A phenylalanine on one helix of the target, a colicin D immunity protein domain-containing protein from Gemella, lies against lysine, methionine and isoleucine side chains of an 86-residue, three-helix minibinder. The surrounding site mixes nonpolar patches with many acidic groups.

Target sequence: MDPMIEKMFNDNLLNFKIIVELVDYLRVKYGEEPSFTFACFKNGLNTEQTEDLLIFYSDITDEIATEDIHLLDRNLLIEKTKEKIPNLTDDNKIGEIVESYINCCFLLKDK

Starting binder sequence: SREQLRRRQRVRKAIQRLKALMIQLSRVLAEGQPDHEKVASLIEQIISTLQKAIANAEDEHAREVFEAILANKQEQLALIQARIAS

Modelled complex:
């Protein structure tokens, strides 16, 4: 492996570990969050599909505040999810994945 | 307050996006012939996401973590961009 690439790879792994530890710190301070990744796994998604959906859902919800979550077009998310994962045709599974993302990222609890 | 909840939500979203982007970057870097343009693109997205997280971080420790990783990613971007330009 190219030495520059190897250093980037190792630094990126360390960056990721630090982020995971930060999540644990924030969970203790601000409370638990539902696991979107587990909802994806439970519904048969692989790692790449899960990553693609996280980035996609993050992109299309970037401008939506928590109080505006009712304006989110869930049917649009469902249809776009079908486009990204054509082998997942069960609307119940797709719906569970979409709702898991919303619960993870928009339903913050103050206690 | 409502503003505090918005900021925490934005940080939470940023963290989820960062984890996904970092996993994708790790996969691209592990390829036999890493696509340098794809590496640069992923690093730019990570930097943009970190900047949003920093802007919304109310917790001092969280901000310090994001800033440290941002500095590391900015260095990585400069290195890969120099490689692309050569």
């Amino acid at each position: 492996m190219d030495p520059m690439i190897e250093k980037m790879f190792n630094d990126n792994l360390l960056n990721f570990k630090i982020i995971v530890e930060l999540v644990d710190y924030l969970r203790v301070k601000y409370g638990e969050e539902p696991s979107f990744t587990f909802a994806c796994f439970k519904n048969g998604l692989n790692t790449e599909q899960t990553e693609d959906l996280l980035i996609f859902y993050s992109d299309i919800t970037d401008e939506i505040a928590t109080e505006d979550i009712h304006l989110l077009d869930r049917n649009l998310l469902i249809e776009k999810t079908k486009e990204k994962i054509p082998n997942l045709t069960d609307d119940n599974k797709i719906g569970e994945i979409v709702e898991s993302y919303i619960n993870c990222c928009f339903l913050l609890k103050d206690k | 307050s409502r503003e505090q909840l918005r900021r925490r939500q934005r940080v939470r979203k940023a963290i989820q996006r960062l984890k996904a982007l970092m996993i994708q970057l790790s996969r691209v870097l592990a390829e036999g012939q890493p696509d340098h343009e794809k590496v640069a693109s992923l690093i730019e997205q990570i930097i943009s996401t970190l900047q949003k997280a920093i802007a919304n971080a109310e917790d001092e420790h969280a901000r310090e973590v994001f800033e440290a990783i941002l500095a590391n990613k900015q260095e990585q971007l400069a290195l890969i961009q120099a490689r692309i330009a050569s």

All structures and effects on binding described here come from a structure prediction model, not from laboratory measurement.

Binder helix 1 runs across that phenylalanine, target F16, while helix 3 follows the target from D2 to Y25. Each mutant is made from the parent, the best design so far. Mutated positions always belong to the binder, and the residues they touch belong to the target.

The first mutant combines L25N and H61Y. In helix 1, L25 rests on target N12; in helix 3, H61 rests on target Y25. Against the target, this form is predicted to perform better than the starting design. N25 only grazes N12, whereas Y61 keeps Y25 and adds L22. The larger ring plausibly covers more nonpolar surface, although neither mutation is tested alone. Both pass into the new parent.

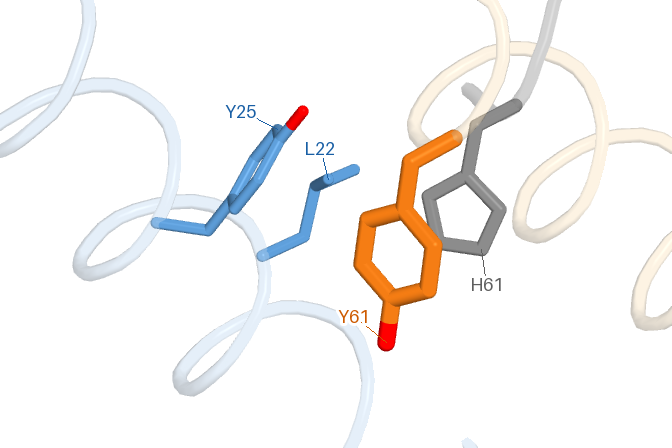
H61Y beside target L22 and Y25, with the old side chain gray, the new one orange and target residues blue. Here and below, any dashes link polar atoms that lie close in one sampled model; a bond that most other predictions lack is treated as absent in the text.

Next come K13R and Q16A. K13 hydrogen-bonds to the backbone of target T61 and I64, and Q16 lies against Y101 and C105. In the model, the pair lowers affinity. R13 stays near C105 and F106 but loses the bonds to T61 and I64, while A16 touches only L54. Either loss could be responsible.

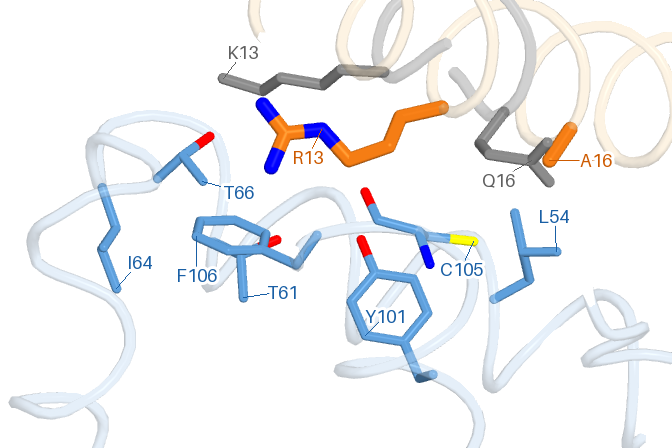
K13R and Q16A among target L54, T61, I64, Y101, C105 and F106.

I23N and S26H replace an isoleucine touching target F16 and E51 and a serine hydrogen-bonded to N12. After these mutations, the binder is expected to bind more loosely. N23 gains a hydrogen bond to E51, and H26 trades the N12 bond for contact with L13. A polar amide may be a poor neighbor for the F16 ring, or the serine's bond may be missed.

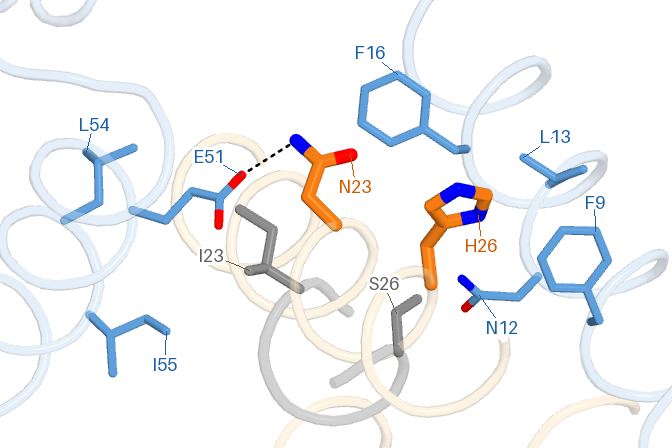
I23N and S26H near target F9, N12, L13, F16 and E51.

R12F and Q76N alter an arginine that forms a salt bridge with target E33 and a glutamine that meets M8 and D11. Under these mutations, computed affinity holds steady, and the parent is retained. F12 settles against L26, Y30, C105 and L107, while N76 preserves the glutamine's contacts. Nonpolar packing may compensate for the lost charge pair.

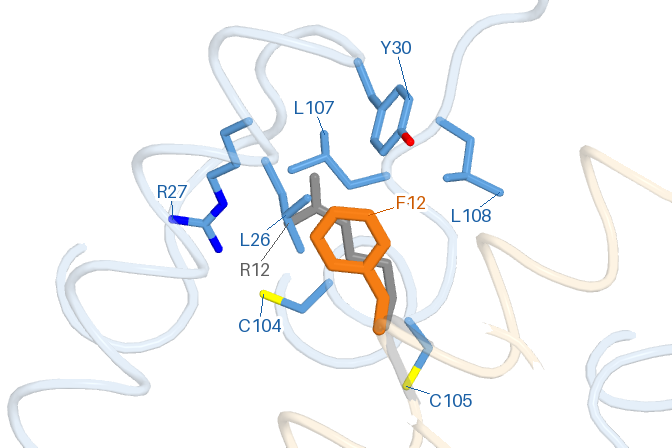
R12F among target L26, Y30, C105 and L107.

L18K and F66I change a leucine that merely brushes target I19 and a phenylalanine that covers I19 and L22. Judged against the parent, this mutant's modelled hold is far looser. K18 finds no stable partner, and I66 scarcely reaches L22. The cause could be the missing ring or a charge that disturbs the binder's own packing.

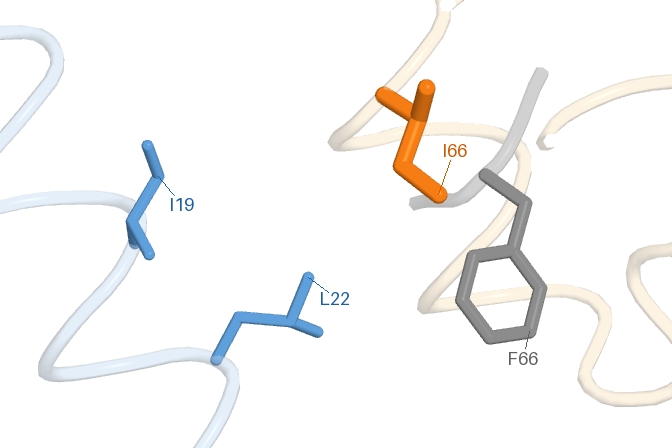
F66I beside target I19 and L22.

R6I and R12L remove two arginines, the first touching target E67 and the second paired with E33. This form is predicted to perform on a par with the parent and is not kept. I6 still meets E67, and L12 contacts L108. Once again the E33 salt bridge appears replaceable.

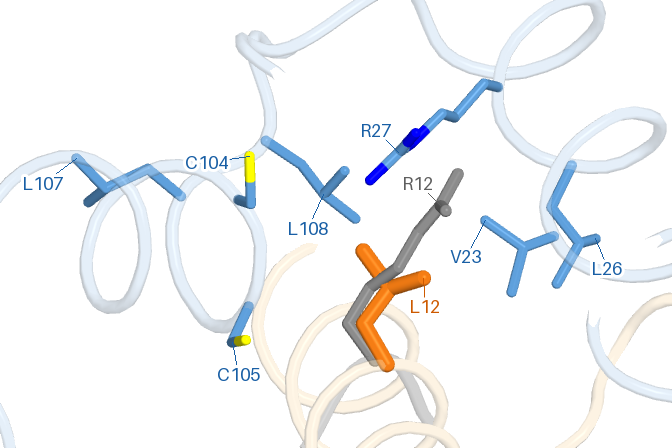
R12L near target L26, C105, L107 and L108.

In the Q9E and I23M mutant, the outgoing glutamine hydrogen-bonds to the backbone of target F106, and the isoleucine touches F16 and E51. Together, the mutations lower predicted affinity. E9 bonds to T66 and the backbone of L107 and L108, while M23 keeps F16 but loses E51. New hydrogen bonds need not bring a gain: a carboxylate may be unwelcome on this acidic target, or flexible methionine may fit less snugly than isoleucine.

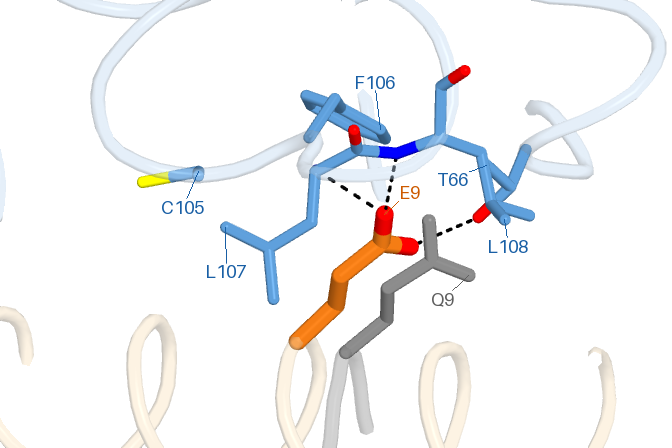
Q9E beside target T66, F106, L107 and L108.

L18K is now paired with H36Y in helix 2. The original residues make only glancing contact, with target I19 and I5 respectively. After these mutations, the binder is expected to bind far more loosely. The model cannot place it reliably, so no new contacts can be assigned. Two large losses now share L18K, which casts suspicion on the lysine.

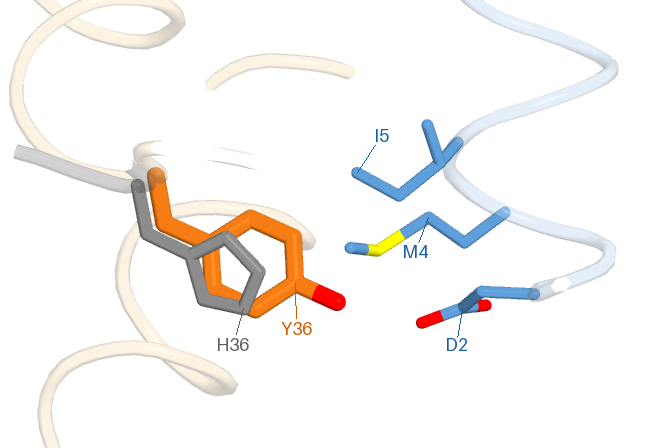
H36Y near target D2, M4 and I5, with the mutant laid onto the parent's pose.

L5R and K19L replace a leucine that skims target L107 and D110 and a lysine that lies across F16 and I19. Under this exchange, modelled affinity stays level, so the parent stands. R5 forms a salt bridge with D110, and L19 keeps the lysine's partners. Position 19 probably works through its hydrocarbon portion, and an exposed charge pair may add little.

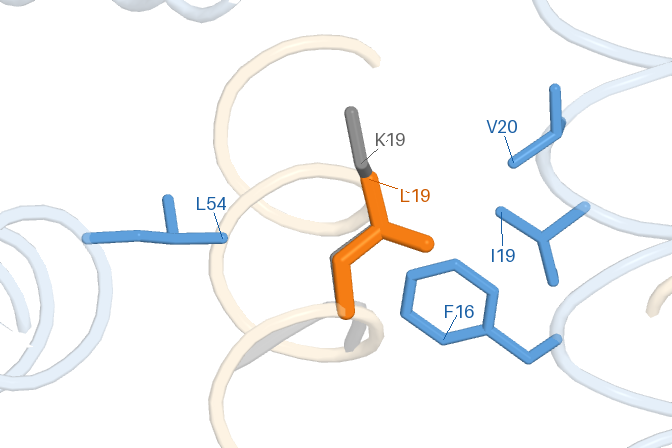
K19L beside target F16, I19, V20 and L54.

R12I and K13Y change adjacent residues, one paired with target E33 and the other bonded to the backbone of T61 and I64. Compared with the parent, the predicted grip is looser. I12 meets C105, F106 and L107; Y13 bonds to S58, T61 and D62 but no longer to I64. Binder Q16 also loses target Y101 and C105, suggesting that the bulky ring may displace this stretch of helix.

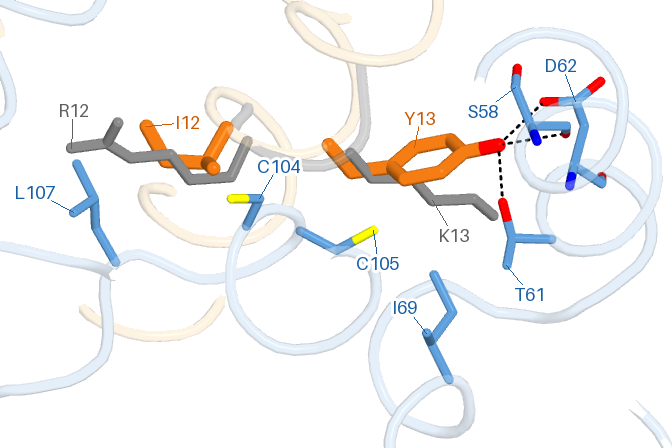
R12I and K13Y among target S58, T61, D62, C105 and L107.

R12K and Q76M revisit the salt bridge to target E33 and the hydrogen bond to D11. Against the target, this form is computed to match the parent, which stays in place. K12 retains the bridge and adds bonds to the backbone of N103 and L107; M76 keeps M8 but gives up D11. Both positions seem tolerant.

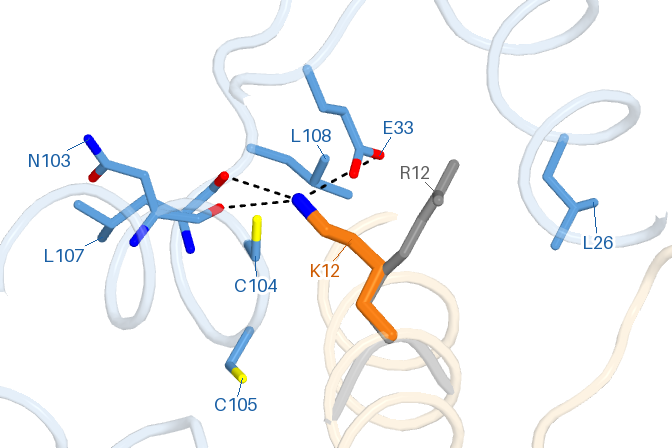
R12K near target E33, N103, C104, L107 and L108.

Q24K alone changes a helix 1 glutamine that leans on target I55. This mutation raises predicted affinity. K24 preserves the I55 contact and adds a salt bridge to target D59. Lysine probably suits the spot because its methylene groups can lie along the isoleucine while its charged tip reaches the aspartate. The mutant becomes the parent.

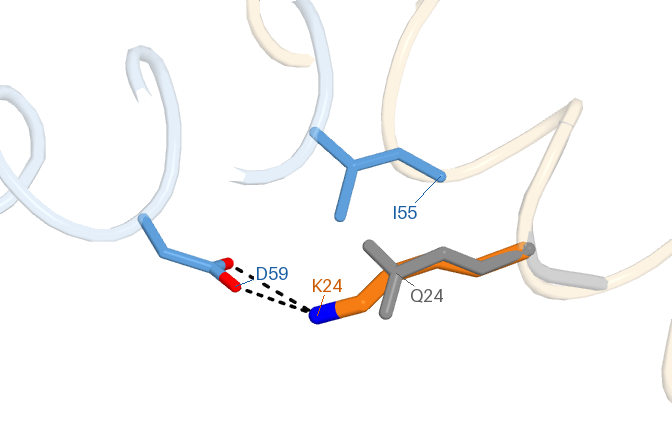
Q24K beside target I55 and D59.

L18G removes the side chain that lightly touches target I19. Afterward, the binder is predicted to bind far more loosely. G18 makes no lasting target contact, but so small a loss hardly explains the result. Leucine more likely supports the binder's own fold, a role that neither charged lysine nor flexible glycine would fill.

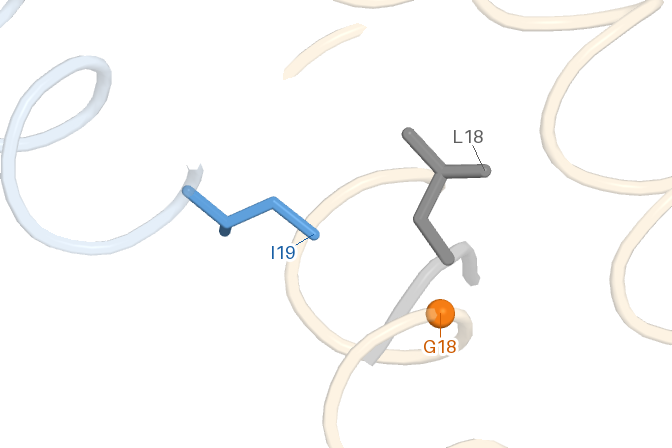
L18G beside target I19.

L5F and F66I replace a leucine at the edge of target L107 and the ring over I19 and L22. Under these mutations, expected affinity holds steady, and neither is kept. F5 rests on L107, and I66 retains L22. Unless F5 hides a penalty, F66I is tolerated, which further implicates L18K in their earlier pairing.

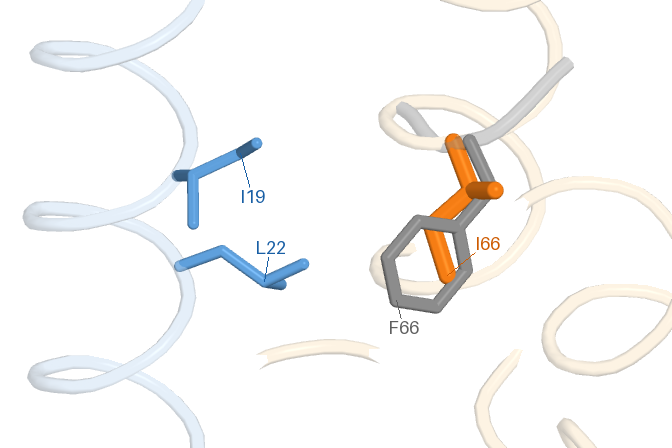
F66I next to target I19 and L22.

R27N and R83S change arginines that form salt bridges, R27 with target E51 and D52, and R83 with D2. Judged against the parent, the computed hold is far looser. N27 hardly reaches E51, and S83 keeps only M4. Short, neutral side chains apparently cannot replace these charge pairs, although each arginine's share is unresolved.

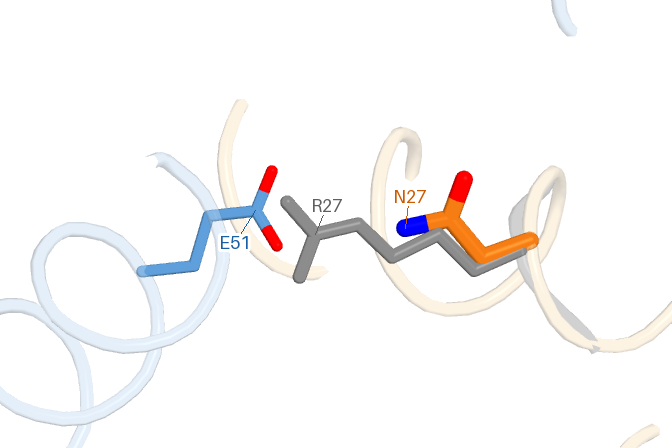
R27N beside target E51, with the parent laid onto the mutant's pose.

K13F and A62L replace the lysine bonded to the backbone of target T61 and I64 and an alanine just within reach of L22 and L26. This form is predicted to perform worse than the parent. L62 fits against L22, Y25 and L26, while F13 touches T61, C105 and F106 without the lysine's bonds. Every mutant lacking K13 has fallen back, which suggests those bonds matter, though each carries a second mutation.

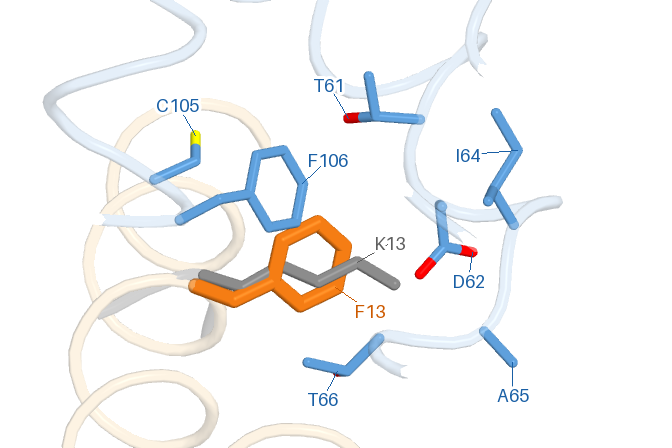
K13F among target T61, I64, C105 and F106.

Q16V and Q76N shorten two glutamines, one against target Y101, C104 and C105, the other against M8 and D11. In the model, the pair raises affinity, and both mutations are kept. V16 and N76 retain the same partners, so their contacts do not explain the gain. Valine may better suit its largely nonpolar neighbors, and Q76N brought no evident benefit alongside R12F, but neither mutation is isolated.

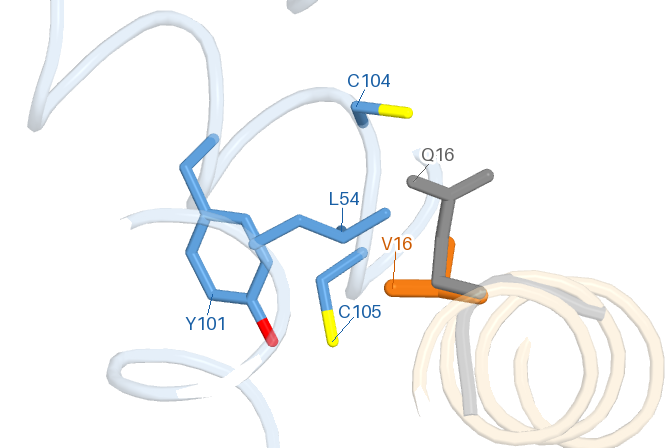
Q16V among target L54, Y101, C104 and C105.

This mutant is the best design overall. It carries Q16V, Q24K, L25N, H61Y and Q76N, and is predicted to bind far better than the starting design.

Final binder sequence: SREQLRRRQRVRKAIVRLKALMIKNSRVLAEGQPDHEKVASLIEQIISTLQKAIANAEDEYAREVFEAILANKQENLALIQARIAS

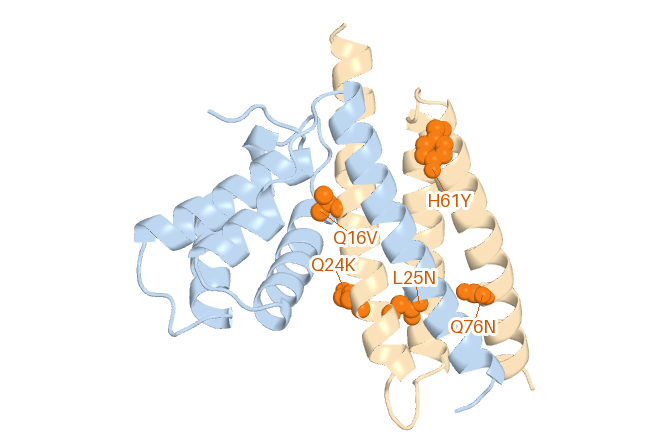
The final complex, with the target pale blue, the binder pale orange and side chains that differ from the start as orange spheres.

For this target, the predictions favor nonpolar packing flanked by long, positive side chains. Binder M22 and I23 cover target F16, binder V16 meets target Y101 and C105, and binder Y61 spans target L22 and Y25. Among the charges, the clearest case is binder K24, which reaches target D59. Paired mutations also support keeping binder R27 and R83 opposite target E51, D52 and D2, and binder K13 against the backbone of target T61 and I64.

Binder positions 5, 6, 12, 19, 66 and 76 appear more permissive, with position 12 accepting basic, aliphatic or aromatic side chains. The predictions argue against neutralizing positions 27 and 83 together or enlarging position 13, and more tentatively against an acid at 9 or a replacement for I23. They strongly favor leucine over lysine or glycine at binder position 18, even though that leucine hardly meets the target.